Nanobody design against a VapC family toxin

The target is a type II toxin-antitoxin system VapC family toxin from Euryarchaeota.

Target sequence: MTSENLRIMDANVIIYALIEQNRPNLNSKTVNLKKNSRKIVKRVTEGEKVHITTTQISEAANILEKLTEQDISIRIQRFLLEHPSFRIIETTVQDMKDAHRVVETYKDNKIGLNDAIAYVTMQKLNCKEIYTFDKHFDIFQDVVRIEN

Starting nanobody, numbered sequentially along its chain: QVQLVESGGGLVQPGGSLRLSCAASGFTFDSDGSNIVGWFRQAPGQGLEAVAAILILFGLTYYADSVKGRFTISRDNSKNTLYLQMNSLRAEDTAVYYCAAKERISSWSSVGYDYWGQGTLVTVSS

Modelled complex:
């Protein structure tokens, strides 16, 4: 079994690269989210290989349909499904069950199901690093968030 | 300080071709400068119509149905220039053509574009 030590990409990296989620009272760290996410995506489009789960592709597509328009979401879906930098990881029923248990264990930390699926997938792949801006991942001692 | 300048417009016969150019200064037509760059047009008495656009970071293109197969959008990073190759021109392509760029994507439409050129007139007539 050849395991490349690839990072996994969270859907919010795609979203922040396309859509700035600023509010008038946000600090300069939020402005950096777009800049940093674009740097990550640029490296990936230029050849850095990453894992992405089927649930993260679905999440990105659904959010883009809402925040932009269907045609943009369809084109991003095609990019995520077909670009050679993405190693797509199927989310299985067992992964969903394992992720559900993570959500129950950490319910006071308000971990979402898709975040838990990403975590379970990282464990299966022995993957330690995730591209994400979601600080909920900091509760996992064996996960390192990469924000740039 | 950001400036977009279109050129290449003019009078052309139906069936002819033109190439529009849009030179940028104060930013770049790459992933560091903008998310979407594109061409819009406005015929007399009409609203703005999106003609073609590039979602830069992903290399994805959009074309209005009325121009698909006839127009091609491209860019040359070494010259920091966006192009619109217009072939098989028709009378209904007569319009002022604008180059535009935006940092946030919401749609292919003209809404939310941050930077606009002054426009270049294309007239297609016998």
């Amino acid at each position: 079994m050849t395991s490349e030590n690839l990072r996994i990409m969270d859907a919010n990296v795609i979203i922040y690269a396309l859509i700035e989620q600023n509010r008038p009272n946000l600090n300069s760290k939020t402005v950096n989210l777009k800049k940093n996410s674009r740097k990550i995506v640029k490296r990936v489009t230029e050849g850095e290989k990453v894992h992405i789960t089927t649930t993260q592709i679905s999440e990105a597509a659904n959010i883009l349909e809402k925040l932009t328009e269907q045609d943009i979401s369809i084109r991003i879906q095609r990019f995520l499904l077909e670009h050679p930098s993405f190693r797509i990881i199927e989310t299985t029923v067992q992964d969903m069950k394992d992720a559900h248990r993570v959500v129950e264990t950490y319910k006071d930390n308000k971990i979402g199901l898709n975040d838990a699926i990403a975590y379970v997938t990282m464990q299966k792949l022995n993957c330690k690093e995730i591209y994400t801006f979601d600080k909920h991942f900091d509760i996992f001692q064996d996960v390192v968030r990469i924000e740039n | 300080q950001v400036q977009l300048v279109e050129s290449g417009g003019g009078l052309v016969q139906p069936g002819g071709s033109l190439r529009l150019s849009c030179a940028a200064s104060g930013f770049t037509f790459d992933s560091d400068g903008s998310n979407i760059v594109g061409w819009f047009r406005q015929a007399p008495g009409q609203g703005l119509e999106a003609v073609a656009a590039i979602l830069i970071l992903f290399g994805l293109t959009y074309y209005a149905d009325s121009v698909k197969g006839r127009f091609t959008i491209s860019r040359d990073n070494s010259k920091n220039t966006l192009y619109l190759q217009m072939n098989s021109l028709r009378a209904e392509d007569t319009a002022v053509y604008y180059c535009a760029a935006k940092e946030r994507i919401s749609s292919w439409s003209s809404v939310g574009y941050d930077y606009w050129g002054q426009g270049t007139l294309v007239t297609v007539s016998s």

All structures and binding changes here are computed by a model that evaluates predicted interfaces; none is measured.

1. The predicted affinity of the S106K+W108Y variant comes out behind that of the starting design. In the binder's CDR3, S106 only grazes the target, whereas W108 hydrogen bonds to target E69 and D71 and rests against I72 and R75. The variant has no reliable pose. Losing the tryptophan may be the cost, but the two replacements are not separated here. The starting design remains the current lead.

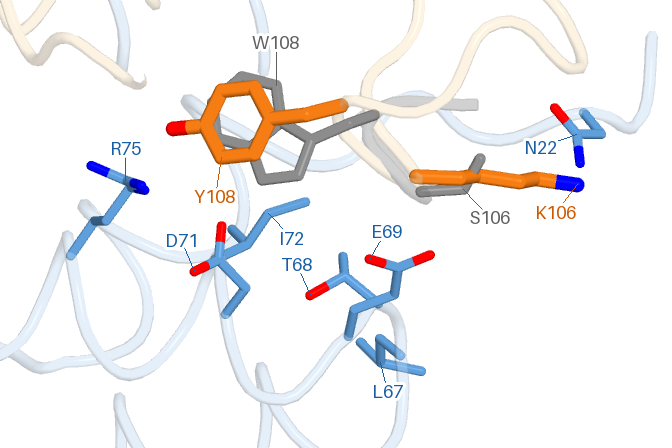
S106K+W108Y near target E69, D71, I72 and R75, with old side chains gray, new ones orange and target residues blue. Each close-up shows one of several predicted models, with close polar atoms joined by dashes; the text counts only contacts that most of the models share.

2. Against the target, the N35V+Y62D variant is predicted to perform worse than the current lead. N35 in CDR1 hydrogen bonds to the backbone of target A17 and L18, while Y62 in CDR2 just brushes target R75. A valine side chain cannot form those bonds, which may explain the result, although the model cannot place the variant with confidence.

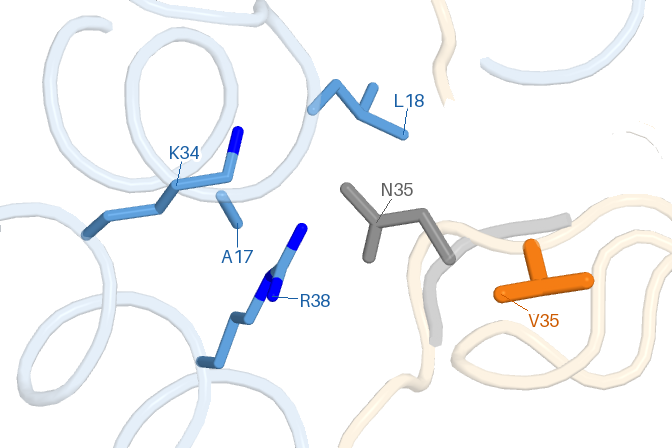
N35V beside target A17, L18, K34 and R38.

3. As a result of F58L, a great deal of predicted affinity is gained. F58 in CDR2 lies in a hydrophobic patch formed by target helix residues I14, L18, V41, I76 and F79. Leucine retains only L18, I76 and F79, and some packing is lost elsewhere, but binder D30 gains a salt bridge to target K42 and binder S106 a backbone hydrogen bond with target E69. The smaller side chain may let the surrounding loops settle better. This variant becomes the current lead.

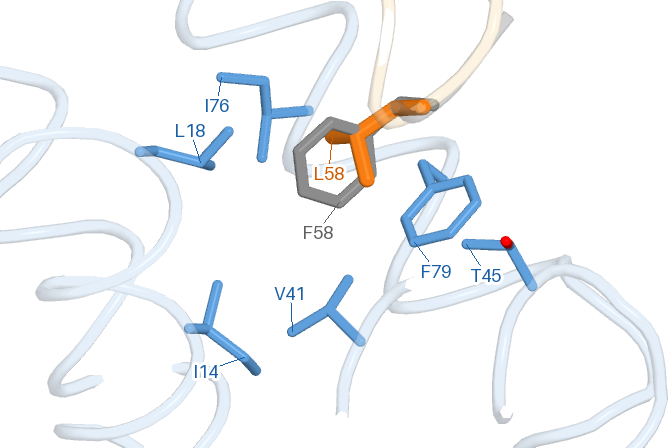
F58L among target I14, L18, V41, I76 and F79.

4. Set against the current lead, W108Y comes out behind in computed affinity. Tyrosine still lies against target I72 and adds R75, but both the backbone hydrogen bond to target E69 and the side-chain bond to D71 disappear. An aromatic ring alone seems insufficient; the indole probably offers its NH where the aspartate can accept it.

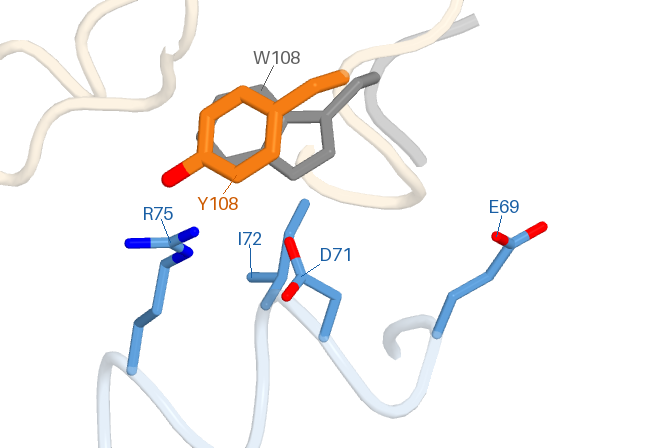
W108Y with target E69, D71, I72 and R75.

5. The L57W variant is expected to perform far worse than the current lead. L57 in CDR2 nestles against target A17, L18, V41 and K42, all on helices. Tryptophan may be too bulky for this space, though there is no dependable pose to confirm a clash.

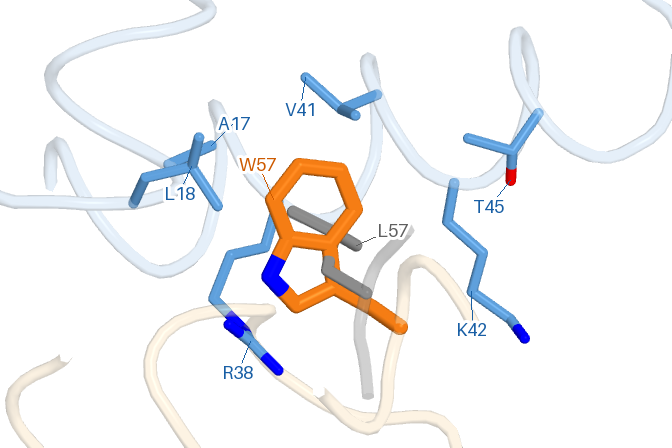
L57W superimposed on the earlier design's pose, near target A17, L18, V41 and K42.

6. With S107R, predicted affinity is lost. Serine and arginine at this CDR3 position both touch target E69, and the added positive charge forms no salt bridge with it. Binder S31 even gains contact with target K42, so the contacts do not explain the decline.

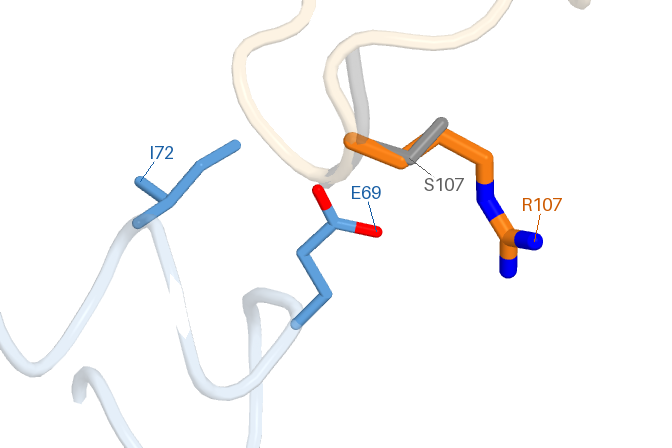
S107R next to target E69 and I72.

7. The modelled affinity of L60D+S106I falls behind that of the current lead. L60 in CDR2 lies against target R75 and I76; aspartate forms a salt bridge with R75 but gives up I76. Binder I106 preserves the backbone bond to target E69. Among other shifts, binder D30 loses its salt bridge to target K42. A charge may be a poor trade for nonpolar packing at position 60, but either replacement could be responsible.

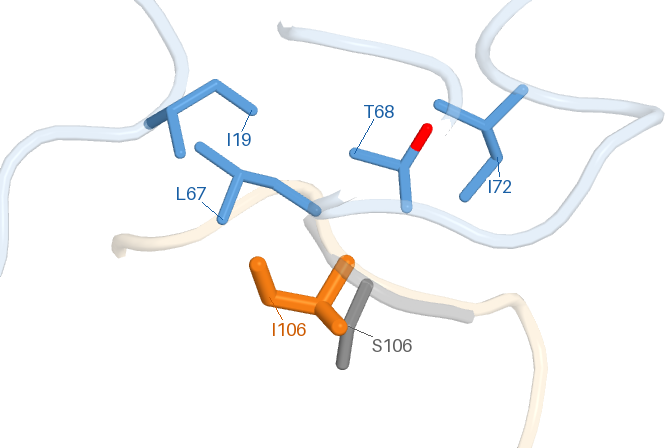
S106I near target I19, L67, T68 and I72.

8. Against the target, W108E performs far worse than the current lead in the prediction. Tryptophan bonds to target E69 and D71 and covers I72, whereas the glutamate variant finds no convincing placement. It plausibly suffers both from the missing ring and from bringing a negative charge toward acidic residues.

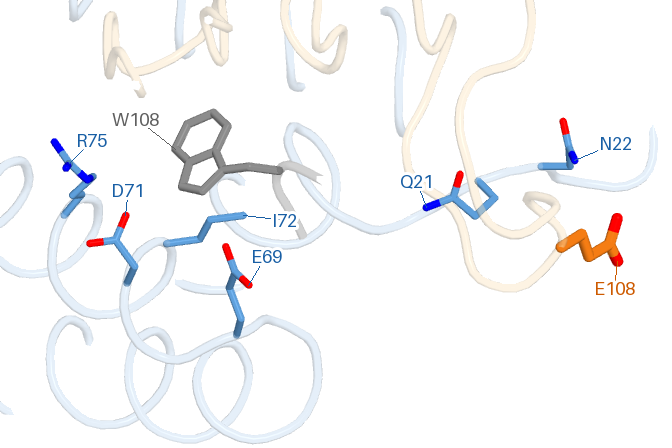
W108E overlaid on the earlier design's pose, with target E69, D71, I72 and R75.

9. As a result of L60F+S107Y, much predicted affinity is lost. Binder L60 contacts target R75 and I76, and binder S107 contacts target E69. Either aromatic ring could crowd its site, but the variant's pose is too uncertain to tell.

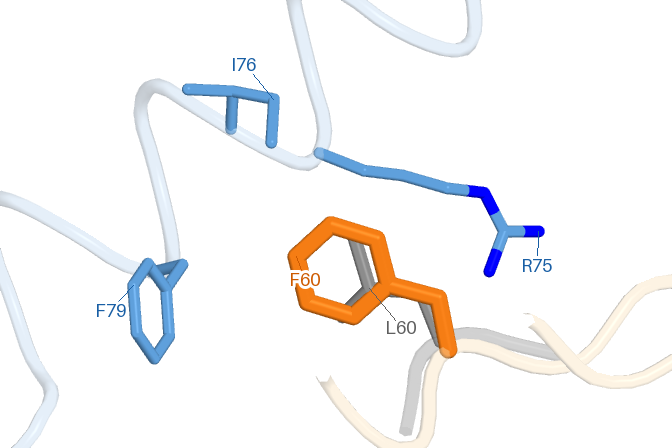
L60F beside target R75, I76 and F79.

10. The computed affinity of E103D+S106Y comes out ahead of the current lead's. E103 in CDR3 hardly reaches the target, while the shorter aspartate forms a salt bridge with target K34 and hydrogen bonds to the loop backbone at Q21 and N22. Binder Y106 keeps the backbone bond to target E69 and adds packing against T68 and E69, although binder W108 loses its own bond to that glutamate. A better placed carboxylate and a broader ring may both help. Both replacements are carried forward.

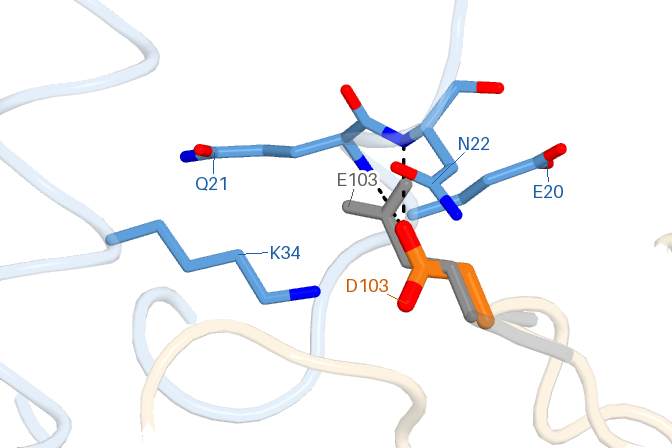
E103D with target E20, Q21, N22 and K34.

11. The S34H+L57V variant is predicted to perform worse than the current lead. In CDR1, histidine turns a glancing contact with target N22 into a hydrogen bond. Binder V57 keeps target A17 and V41 and picks up L18 and R38, but lets go of K42. Valine's shorter reach may matter, though these mostly added contacts give no clear explanation.

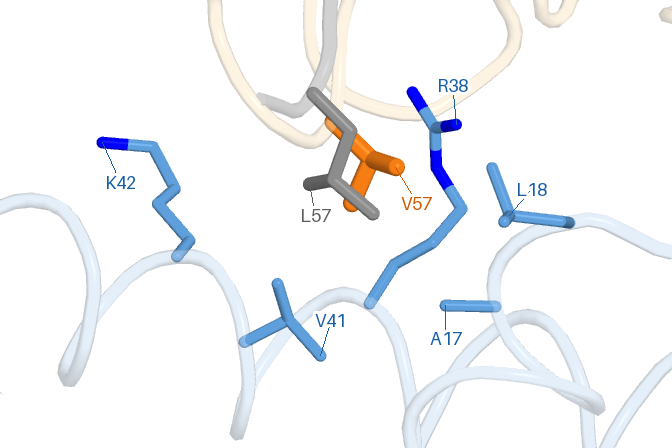
L57V among target A17, L18, R38, V41 and K42.

12. L58F+S107K brings a large loss of predicted affinity. The restored phenylalanine adds target L18 and V41 to its contacts, and binder K107 touches target E69 as serine does. However, the salt bridge from binder D30 to target K42 breaks, and binder D103 loses its bond to target Q21 and sits near the like charge of E20. Lysine may contribute, but the result agrees with variant 3: leucine seems to fit better despite touching less.

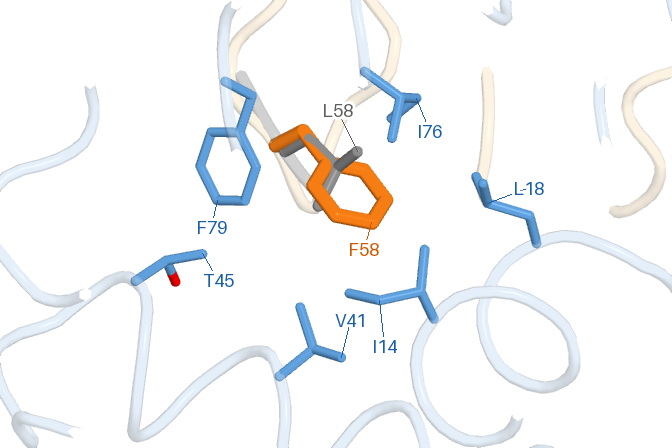
L58F surrounded by target L18, V41, I76 and F79.

13. Set against the current lead, I56L+L60I comes out ahead in modelled affinity. Position 56 in CDR2 has no lasting target contact with either side chain. Binder I60 keeps target R75 and I76 but no longer reaches F79. The contacts do not account for the gain, which might reflect a subtle change in loop shape. Both replacements join the current lead.

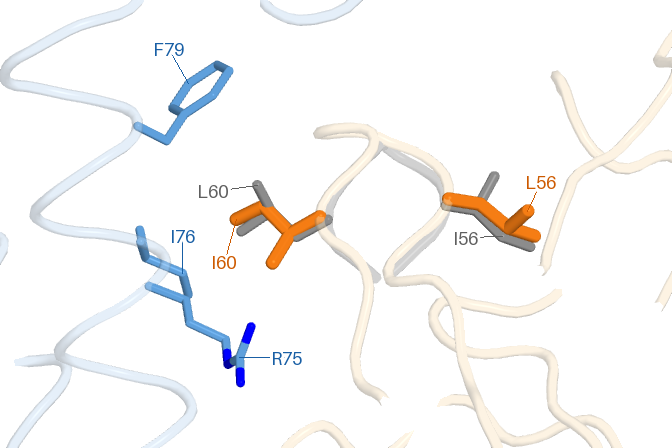
I56L+L60I with target R75, I76 and F79.

14. Against the target, L55F+I105R is expected to perform far worse than the current lead. L55 in CDR2 rests on target I76, and I105 in CDR3 on target L18 and T68. No trustworthy pose emerges for the variant. Extra bulk at 55, or a charge at the largely nonpolar site of 105, could be the cause.

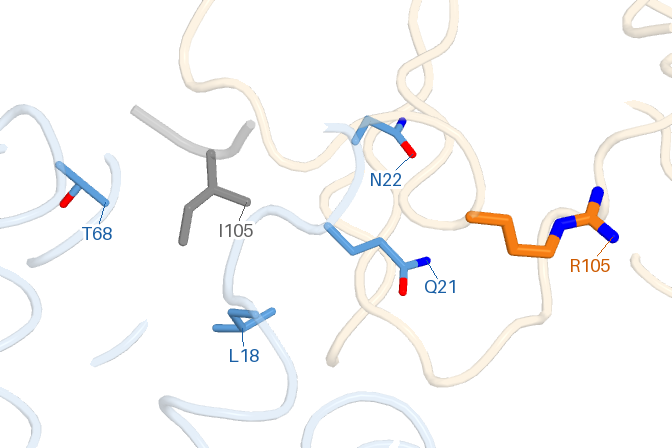
I105R placed on the earlier design's pose, near target L18, Q21, N22 and T68.

15. As a result of L57F+Y62F, computed affinity is lost. Binder F57 retains target A17, R38 and V41 but not K42, while binder F62 gains packing against target I72 and R75. CDR3 adds hydrogen bonds to target E69, yet binder D30 and N35 lose their links to target K42 and L18, respectively. A ring at 57 may displace CDR1, though its effect is not isolated.

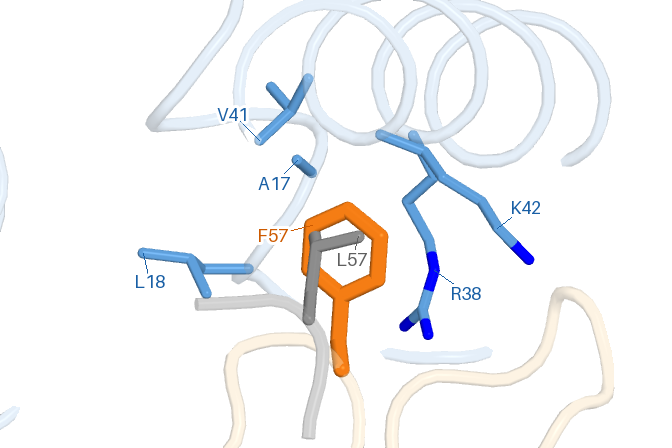
L57F beside target A17, R38, V41 and K42.

16. The predicted affinity of I105P comes out far behind that of the current lead. Proline keeps target L18 but loses T68, and nearby binder D103 loses its hydrogen bonds to the backbone of target Q21 and N22. Besides offering less nonpolar reach, proline constrains the backbone and probably distorts CDR3.

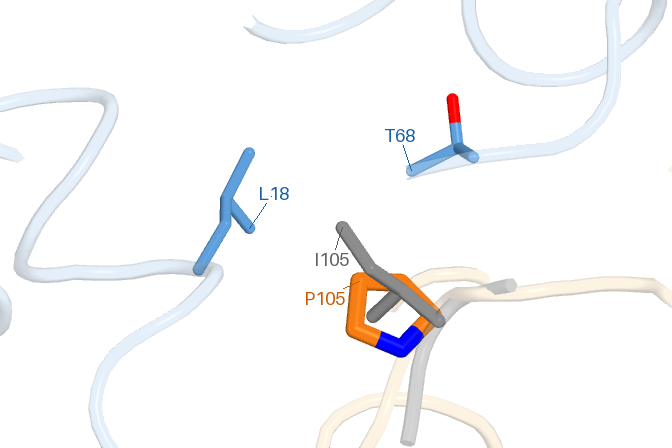
I105P with target L18 and T68.

17. In this later background, W108Y is predicted to perform far worse than the current lead. Tryptophan here bonds to target D71 and lies against I72 and R75; with tyrosine, the model settles on no clear binding arrangement. The result echoes variant 4 more severely and again suggests that the indole's shape and donor position matter.

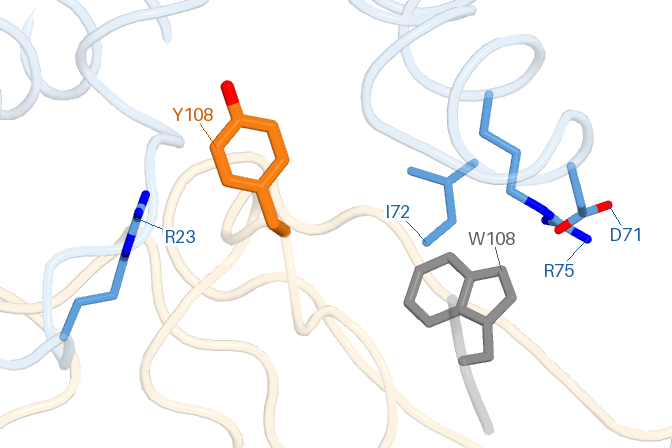
W108Y mapped onto the earlier design's pose, near target D71, I72 and R75.

18. With I105N, a great deal of predicted affinity is lost. Isoleucine's contacts are target L18 and T68, while those of asparagine cannot be reliably assigned. As the two are similar in size, the loss of hydrophobic surface is a likely cause, consistent with the arginine and proline variants.

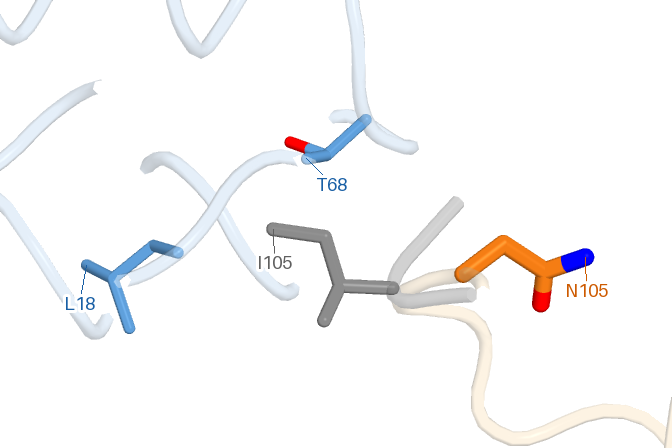
I105N next to target L18 and T68.

The best design overall is variant 13, which carries I56L+F58L+L60I+E103D+S106Y. It is predicted to bind far better than the starting nanobody, and its interface is modelled with moderate confidence.

Final sequence: QVQLVESGGGLVQPGGSLRLSCAASGFTFDSDGSNIVGWFRQAPGQGLEAVAAILLLLGITYYADSVKGRFTISRDNSKNTLYLQMNSLRAEDTAVYYCAAKDRIYSWSSVGYDYWGQGTLVTVSS

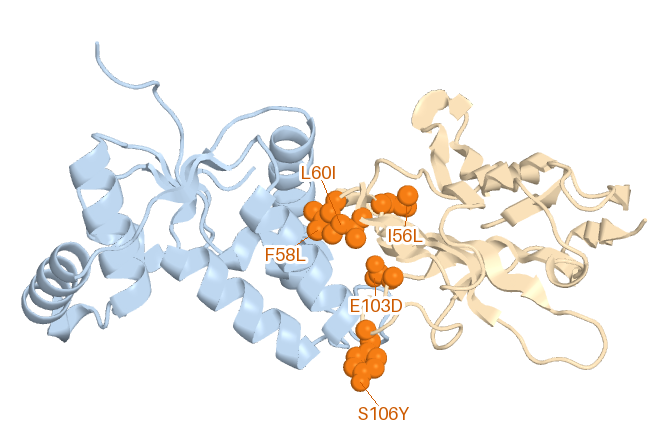
The whole final complex, with the target pale blue, the binder pale orange and side chains that differ from the start as orange spheres.

For this target, the predictions favor medium-sized aliphatic side chains in CDR2: binder L57 against target A17, R38, V41 and K42, binder L58 against target I76 and F79, and binder L55 and I60 around target I76. Leucine over phenylalanine at 58 is the only gain traced to a single replacement. In CDR3, they favor hydrophobic I105 on target L18 and T68, and tryptophan at 108, which combines a hydrogen bond to target D71 with packing on I72 and R75. Binder D103 and Y106 are favored as a pair, offering a short acid to target K34 and the Q21 and N22 backbone, and a ring to T68 and E69. In CDR1, D30 and N35 supply polar links to target K42 and the L18 backbone.

The predictions argue against aromatic bulk at binder positions 57 and 58, a polar residue or proline at 105, arginine at 107, and tyrosine or glutamate at 108. Aspartate or phenylalanine at 60 also looks unfavorable, though only from paired replacements. Overall, they favor side chains that fit while preserving neighboring polar bonds over those that simply touch more of the target.